# A minibinder against a DUF4913 protein from Jiangella

Our target was a DUF4913 domain-containing protein from Jiangella.

Target sequence: MSPVRWLDDPPVPLLDLDLAALEIAPRARIEPSGLCTAVPVVIGERSARPVRGQLAAWGRPRGERRWAYALVLWPDRREDDHGRLAWTWRWGWCAFDRRQLRRAHRSETVRGGSAYHEGISAAIRRAMPAGVDLTPRFDPTSGVDLPAGTELDGSPGGAP

Starting binder: MSLKELLDKAEKRFEKRVKEGKPLAKIFLDQVRYLKKELEKNKDDEEVKEDLMWMYDFFFEDD

In silico complex, binder last:
Amino acid sequence: MSPVRWLDDPPVPLLDLDLAALEIAPRARIEPSGLCTAVPVVIGERSARPVRGQLAAWGRPRGERRWAYALVLWPDRREDDHGRLAWTWRWGWCAFDRRQLRRAHRSETVRGGSAYHEGISAAIRRAMPAGVDLTPRFDPTSGVDLPAGTELDGSPGGAP
Amino acid sequence: MSLKELLDKAEKRFEKRVKEGKPLAKIFLDQVRYLKKELEKNKDDEEVKEDLMWMYDFFFEDD
Repeated sequence: MSPVRWLDDPPVPLLDLDLAALEIAPRARIEPSGLCTAVPVVIGERSARPVRGQLAAWGRPRGERRWAYALVLWPDRREDDHGRLAWTWRWGWCAFDRRQLRRAHRSETVRGGSAYHEGISAAIRRAMPAGVDLTPRFDPTSGVDLPAGTELDGSPGGAP
Repeated sequence: MSLKELLDKAEKRFEKRVKEGKPLAKIFLDQVRYLKKELEKNKDDEEVKEDLMWMYDFFFEDD
């Protein structure tokens, strides 16, 4: 099997980090459908090729206060087995830096069908470091709380 | 609303969520307090304030 061949360079420098040395804070949102999304971002706005993608997590060296790194994902072009270009999800760690990333405005977010949302959800789960829990019970930035006395059944969406 | 006011509001919200035992709430509360400390140290530095507002957007804005 040939190595993955991306048509374009990443819009920002990707970092080769020792993930075991990082504290990870996940920022994924799990929808009721079970699909996983993250924070919509513009990546490399000052670069020659800015892209729209999502921020799924932050990272920092243990003991540090500042979140120095971000796990980002974006659709990009890669060469298939026949030399044809195909769109697929690409991801990597980059600096969490105002010059490289900003939150996308609502008008800038990609609007896709079910294949787009299933693709990003699968990509986020593959990109997330081992041991990071993305269970679907909680969005840490939401102001919505469960009512007092509410109990969950103990399994999402019922038993299979 | 000023950045200080936004951070004060976020701090109260996450203090409540920590008391309630919500997952990840302590991480976000620690981050709010870090941002408040940096704002106090650098309240006349517009580049720093722009950085702090930018970080606030990622950590505490609704999706």

All structures and binding effects here were computed, and confirming them would take experiments.

## Binder helix 2 and the end of helix 3

We began with P23I, in the binder's second helix, where the proline had rested against target F138. Predicted affinity rose sharply, and this mutant became the incumbent, the best design so far and the basis for further mutations. The isoleucine itself only grazed target R27 and T141, but the binder shifted: its L24 and I27 reached target W58, and its D30 formed a salt bridge with target R60, while some other contacts were lost. Proline restricts the backbone, so removing it may have let the helix settle more favorably.

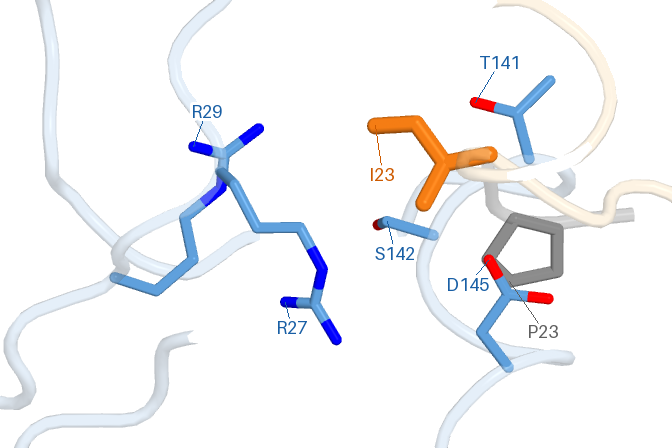
P23I near target R27 and T141, with the old binder laid onto the new pose, the old side chain gray, the new one orange and target residues blue. In every panel, a dashed line is a polar contact in that particular model; the text counts only contacts that most of the models share.

Next came L24N, Q31R and D51E together. In helix 2, L24 had touched target W58 and Q31 had hydrogen-bonded to the backbone of target W67; in helix 3, D51 had paired with target R98. The mutant underperformed badly in silico. It could not be placed reliably on the target, so there were no contacts to tell us which mutation was responsible.

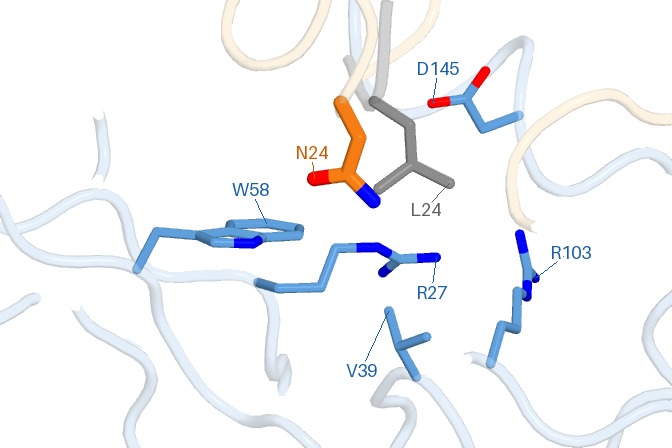
L24N laid onto the earlier pose, near target R27, V39 and W58.

F60E put an acid at the end of helix 3, where the phenylalanine had bonded to target R103 through its backbone. Predicted affinity increased, and we had a new incumbent. E60 lay against R103, and in the shifted pose binder L24 reached target R27 and binder D30 packed against target R65. A negative charge plausibly suited this arginine-rich surface, although E60 itself showed no salt bridge.

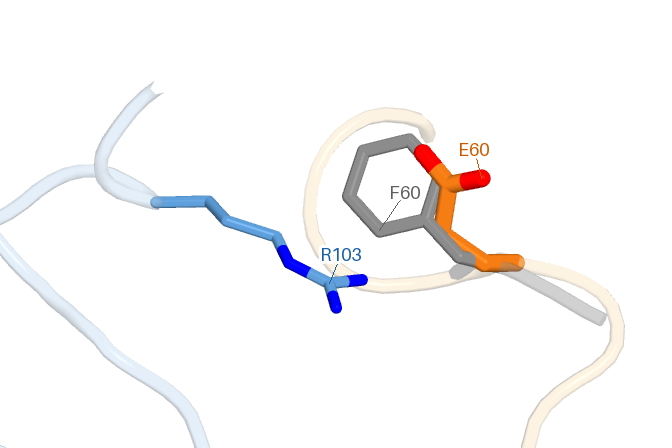
F60E beside target R103, with the old binder laid onto the new pose.

## The binder's aromatic contacts and the turn into helix 2

W54Q changed a helix 3 tryptophan that had covered target F96, D97, R98 and R102 and hydrogen-bonded to the backbone of target L101. Predicted affinity fell. Glutamine kept the hydrogen bond and the contacts with F96 and R98, but gave up D97 and R102. The broad indole ring probably supplied packing that a smaller amide could not, and a new contact between binder F28 and target W58 did not make up the difference.

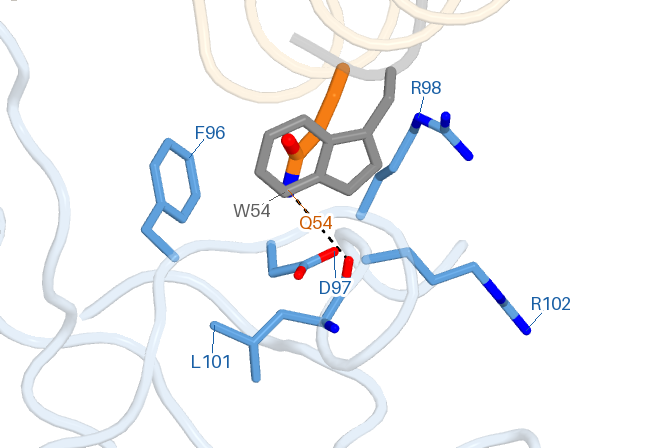
W54Q among target F96, D97, R98, L101 and R102.

Back at the start of helix 2, I23T replaced an isoleucine that by now leaned on target R137. Predicted affinity was essentially unchanged, so I23 stayed. Threonine hydrogen-bonded to target D139 through both backbone and side chain. That a polar and a nonpolar residue served about equally fitted the idea that the earlier gain came from losing proline.

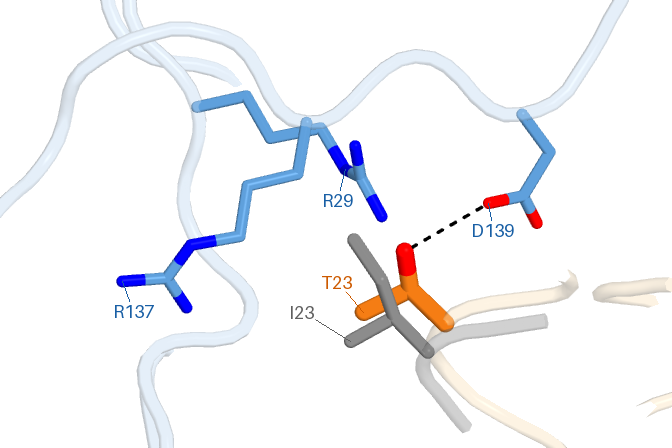
I23T near target R29, R137 and D139.

W54L exchanged the tryptophan, with its packing around target F96 and its bond to target L101, for an aliphatic side chain. The modelled interface deteriorated severely. Leucine still touched target F96, D97 and R98, but not R102, and its side chain could not hydrogen-bond to L101. The binder moved, losing the hydrogen bond from its Y34 to target R66 and the salt bridges from its E47 to target R98 and R99. Since glutamine had kept the L101 bond and cost less, that bond may have helped hold the helix in register.

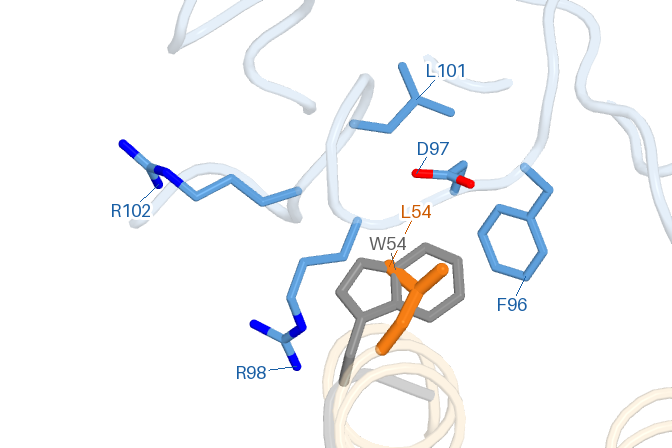
W54L with target F96, D97, R98, L101 and R102.

One turn along the helix, F58Y added a hydroxyl to a ring that had sat among target V41, L55, F96, L101, R102 and R103. Predicted affinity fell steeply, and no dependable pose emerged. The likely reason was that this largely hydrophobic pocket had neither room nor a hydrogen-bonding partner for the extra oxygen.

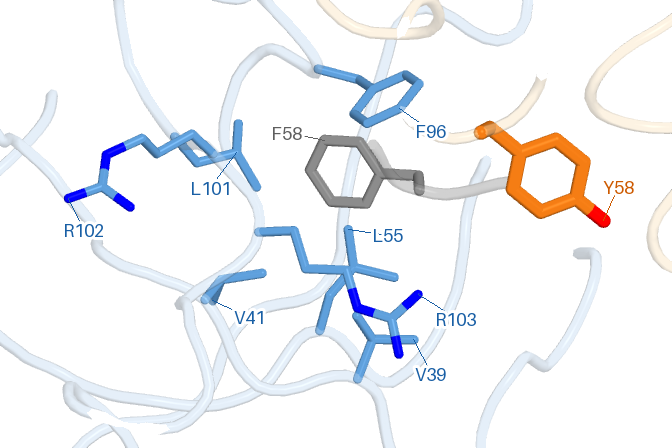
F58Y laid onto the earlier pose, among target V39, V41, L55, F96 and L101.

Y34W enlarged a helix 2 aromatic that had both packed against target R66 and hydrogen-bonded to it. In silico, the mutant ran about level with the incumbent and was not kept. Tryptophan preserved the packing without the bond, while the backbone of binder F58 gained a bond to target R103. Either ring seemed an adequate surface for R66 to lie on.

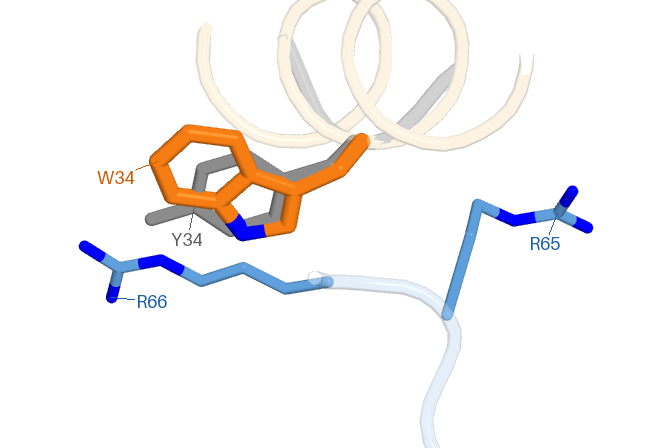
Y34W beside target R65 and R66.

We then came to E20V, D30E and F58Y. E20, in helix 1, had no lasting contact with the target. D30, in helix 2, had formed salt bridges with target R60 and R65 and a hydrogen bond with target W67, and F58 had filled the hydrophobic pocket. This combination greatly underperformed the incumbent in silico, and its placement was uncertain. F58Y had done similar damage alone and could have accounted for the result, which left the other two mutations unjudged.

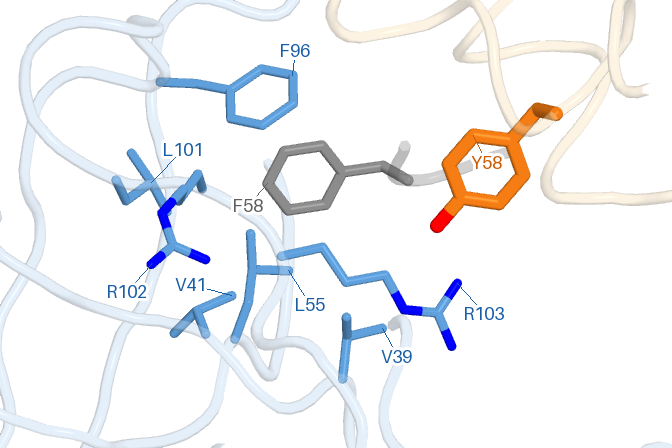
F58Y from the triple mutant, laid onto the earlier pose near target V41, L55, F96 and L101.

Another mutant combined E20D, G21Y and Y34W. Neither E20 nor the loop residue G21 had steadily touched the target, whereas Y34 had engaged target R66. Predicted affinity decreased. D20 and Y21 found no steady partners, and W34 still lay against R66. The pose shifted, adding a backbone bond from binder F58 to target R103 but separating binder I27 from target A25 and binder W54 from target R102. Because Y34W alone had been neutral, suspicion fell on the other two mutations, perhaps through the loss of a flexible glycine in the turn.

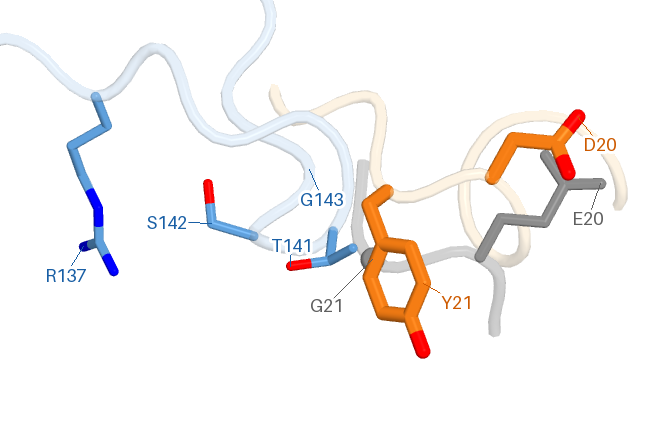
G21Y and E20D, shown with target R137, T141, S142 and G143.

## The contacts around target W67 and R98

Q31W, E50D and D51W arrived together. Q31 had packed against target W67 and bonded to its backbone, while E50 and D51 in helix 3 had formed salt bridges with target R98. The result was a large fall in predicted affinity. In a shifted pose, W31 touched target R66 and F96, D50 touched R98, and W51 touched target D97 and R98. The hydrogen bond and salt bridges at these positions were gone, suggesting that packing was a poor substitute, though no single mutation could be blamed.

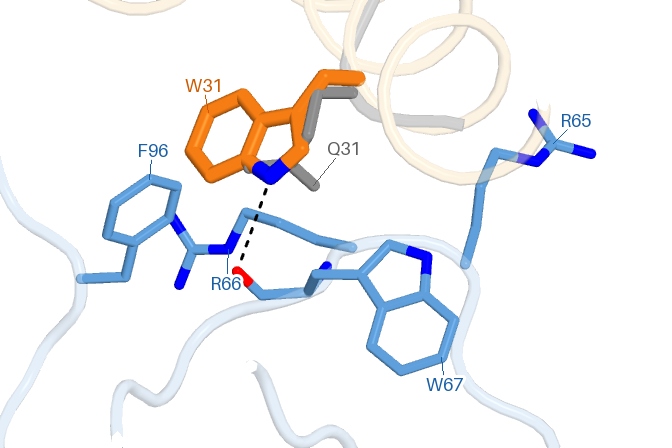
Q31W near target R65, R66, W67 and F96.

The next set was I27W, Q31I and D51W. In helix 2, I27 had nestled against target A25, W58 and W67, and Q31 had bonded to the W67 backbone; D51 had paired with target R98. The modelled interface deteriorated drastically, leaving no trustworthy pose. Crowding at binder position 27 or the loss of polar partners at 31 and 51 could each have contributed.

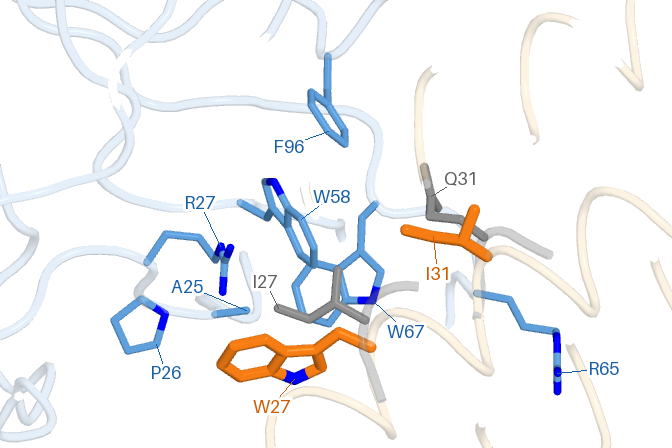
I27W and Q31I with target A25, W58, W67 and F96.

What about D30Y, E50I and D57E? D30 had bridged to target R60 and R65, E50 had bridged to target R98, and D57, late in helix 3, had bonded through its backbone to target R103. Predicted affinity decreased sharply, and the binder's position could not be established. Removing acids from separate arginine sites was a plausible cause, but the mutations' effects could not be separated.

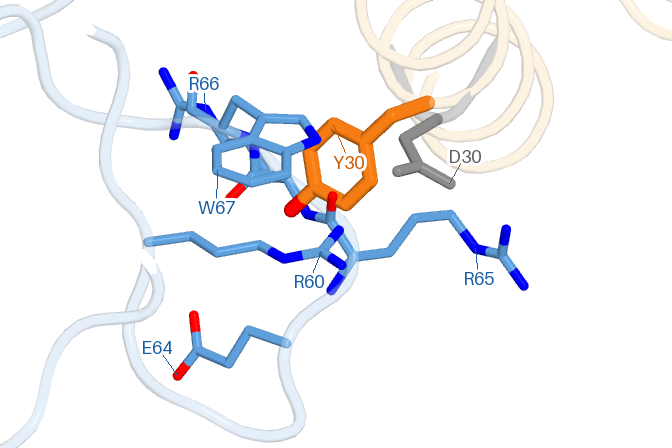
D30Y laid onto the earlier pose, beside target R60, R65 and W67.

D30Q, on its own, put a neutral amide in place of the aspartate that had engaged target R60, R65 and W67. The mutant underperformed in silico. Glutamine retained the hydrogen bond to W67 but lost the salt bridges. Elsewhere, binder R33 parted from the like-charged target R65, and binder F58 gained a backbone bond to target R103. Those changes evidently did not compensate, which pointed to the value of the negative charge at binder position 30.

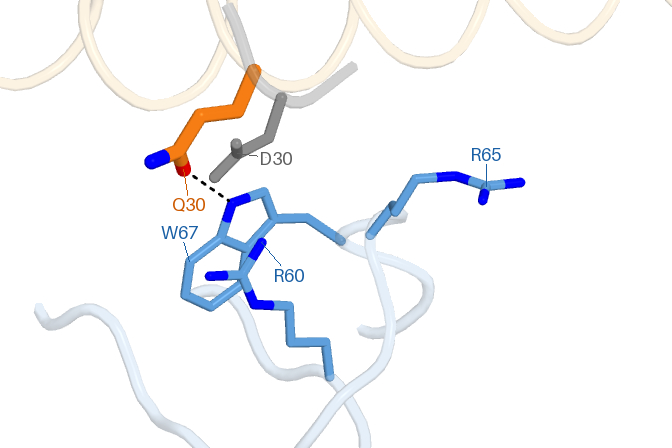
D30Q among target R60, R65 and W67.

I27Y, F28Y and Q31L all lay in helix 2. I27 had packed against target A25, W58 and W67, F28 had no persistent target contact, and Q31 had bonded to the W67 backbone. Predicted affinity fell a long way, with no reliable pose to inspect. Tyrosine might have been too bulky at 27, and leucine's side chain could not make the hydrogen bond at 31, but both explanations remained conjecture.

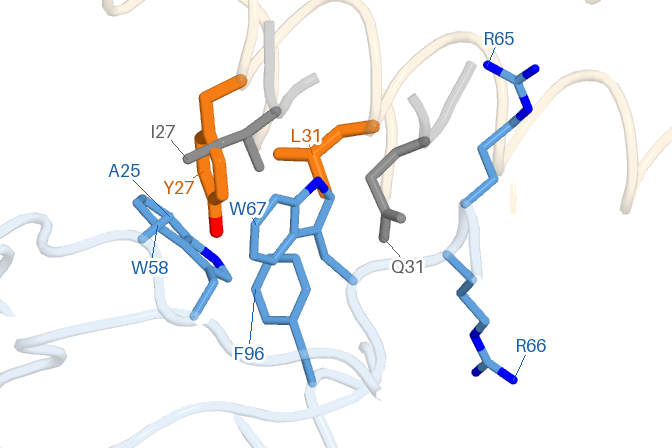
I27Y and Q31L laid onto the earlier pose, near target A25, W58 and W67.

Then we had D30Q, W54Q and F58V, which changed the aspartate between target R60 and R65, the tryptophan bonded to target L101, and the phenylalanine in the pocket by target V41 and L55. This mutant underperformed by a wide margin in silico and yielded no convincing complex. The first two mutations had each been costly alone, and valine probably left the pocket underfilled as well.

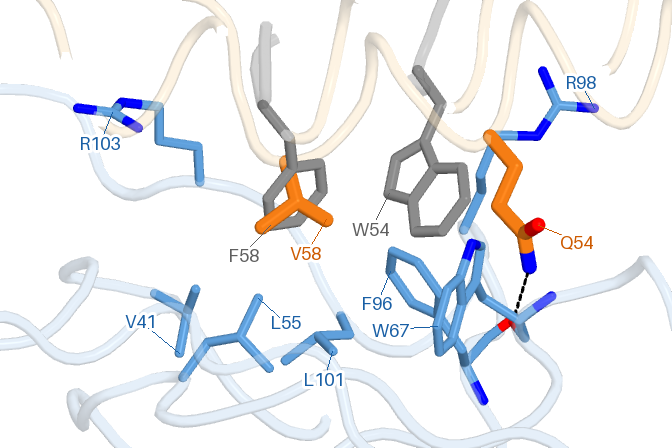
F58V and W54Q with target V41, L55, F96, R98 and L101.

L24N, Q31N and E47Q placed amides in helices 2 and 3. L24 had touched target R27 and W58, Q31 had bonded to the backbone of target W67, and E47 had formed salt bridges with target R98 and R99. The mutant outperformed the incumbent in silico and took its place. In a shifted pose, N24 still touched W58, N31 kept the packing and the backbone bond with W67, and Q47 hydrogen-bonded to R98 and R99. The shorter amide at 31 may have seated helix 2 more snugly, though its effect was not isolated from the others.

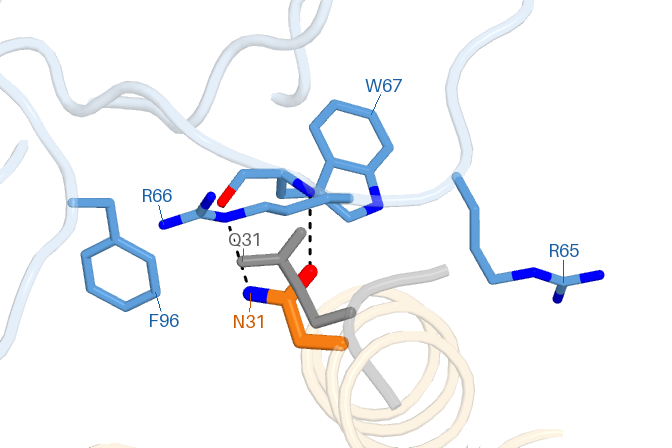
Q31N beside target R65, R66, W67 and F96.

Q47E restored the acid where the new incumbent's glutamine had hydrogen-bonded to target R98 and R99. Predicted affinity held about steady, and Q47 remained. The salt bridges returned without evident benefit, perhaps because hydrogen bonds served as well at this spot. The preceding gain therefore probably came from L24N, Q31N or the pair.

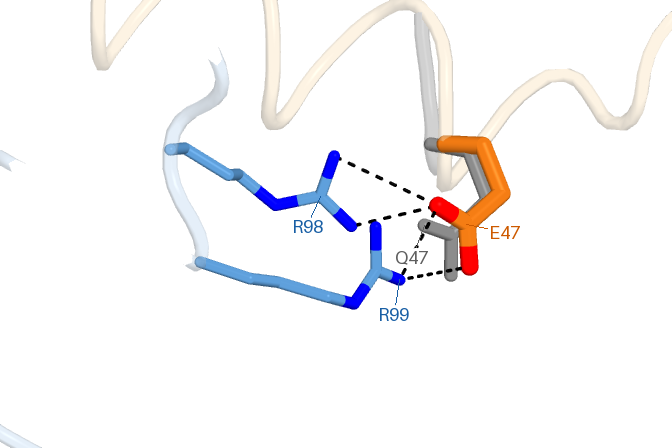
Q47E next to target R98 and R99.

## The whole interface

The best design carried P23I, L24N, Q31N, E47Q and F60E. It far outperformed the starting binder in silico, and its interface was modelled with confidence.

Final binder: MSLKELLDKAEKRFEKRVKEGKINAKIFLDNVRYLKKELEKNKDDEQVKEDLMWMYDFFEEDD

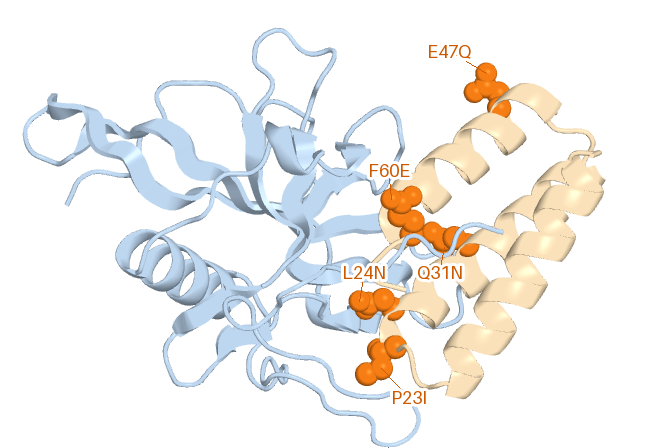
The final complex, with the target pale blue, the binder pale orange and the side chains that differ from the start as orange spheres.

So what did this target want from a binder? On helix 3, the predictions favored phenylalanine at 58, in the pocket lined by target V39, V41, L55, F96 and L101, and tryptophan at 54, which combined broad packing with a bond to the L101 backbone. On helix 2, they favored isoleucine at 27 against target W58 and W67, and an amide at 31 able to reach the W67 backbone, although those positions were only changed in combinations.

Around that core, the predictions favored acids facing the target's arginines: aspartate at 30 by target R60, glutamate at 60, and probably the acids at 50 and 51 by target R98. There was more freedom at binder position 47, which took glutamine or glutamate, at 34, which took tyrosine or tryptophan, and at 23, which took isoleucine or threonine.

The things to avoid in the binder, as far as the predictions went, were proline at 23, a hydroxyl on the ring at 58, a smaller side chain at 54, and combinations that traded the polar contacts at 30, 31, 50 and 51 for hydrophobic bulk.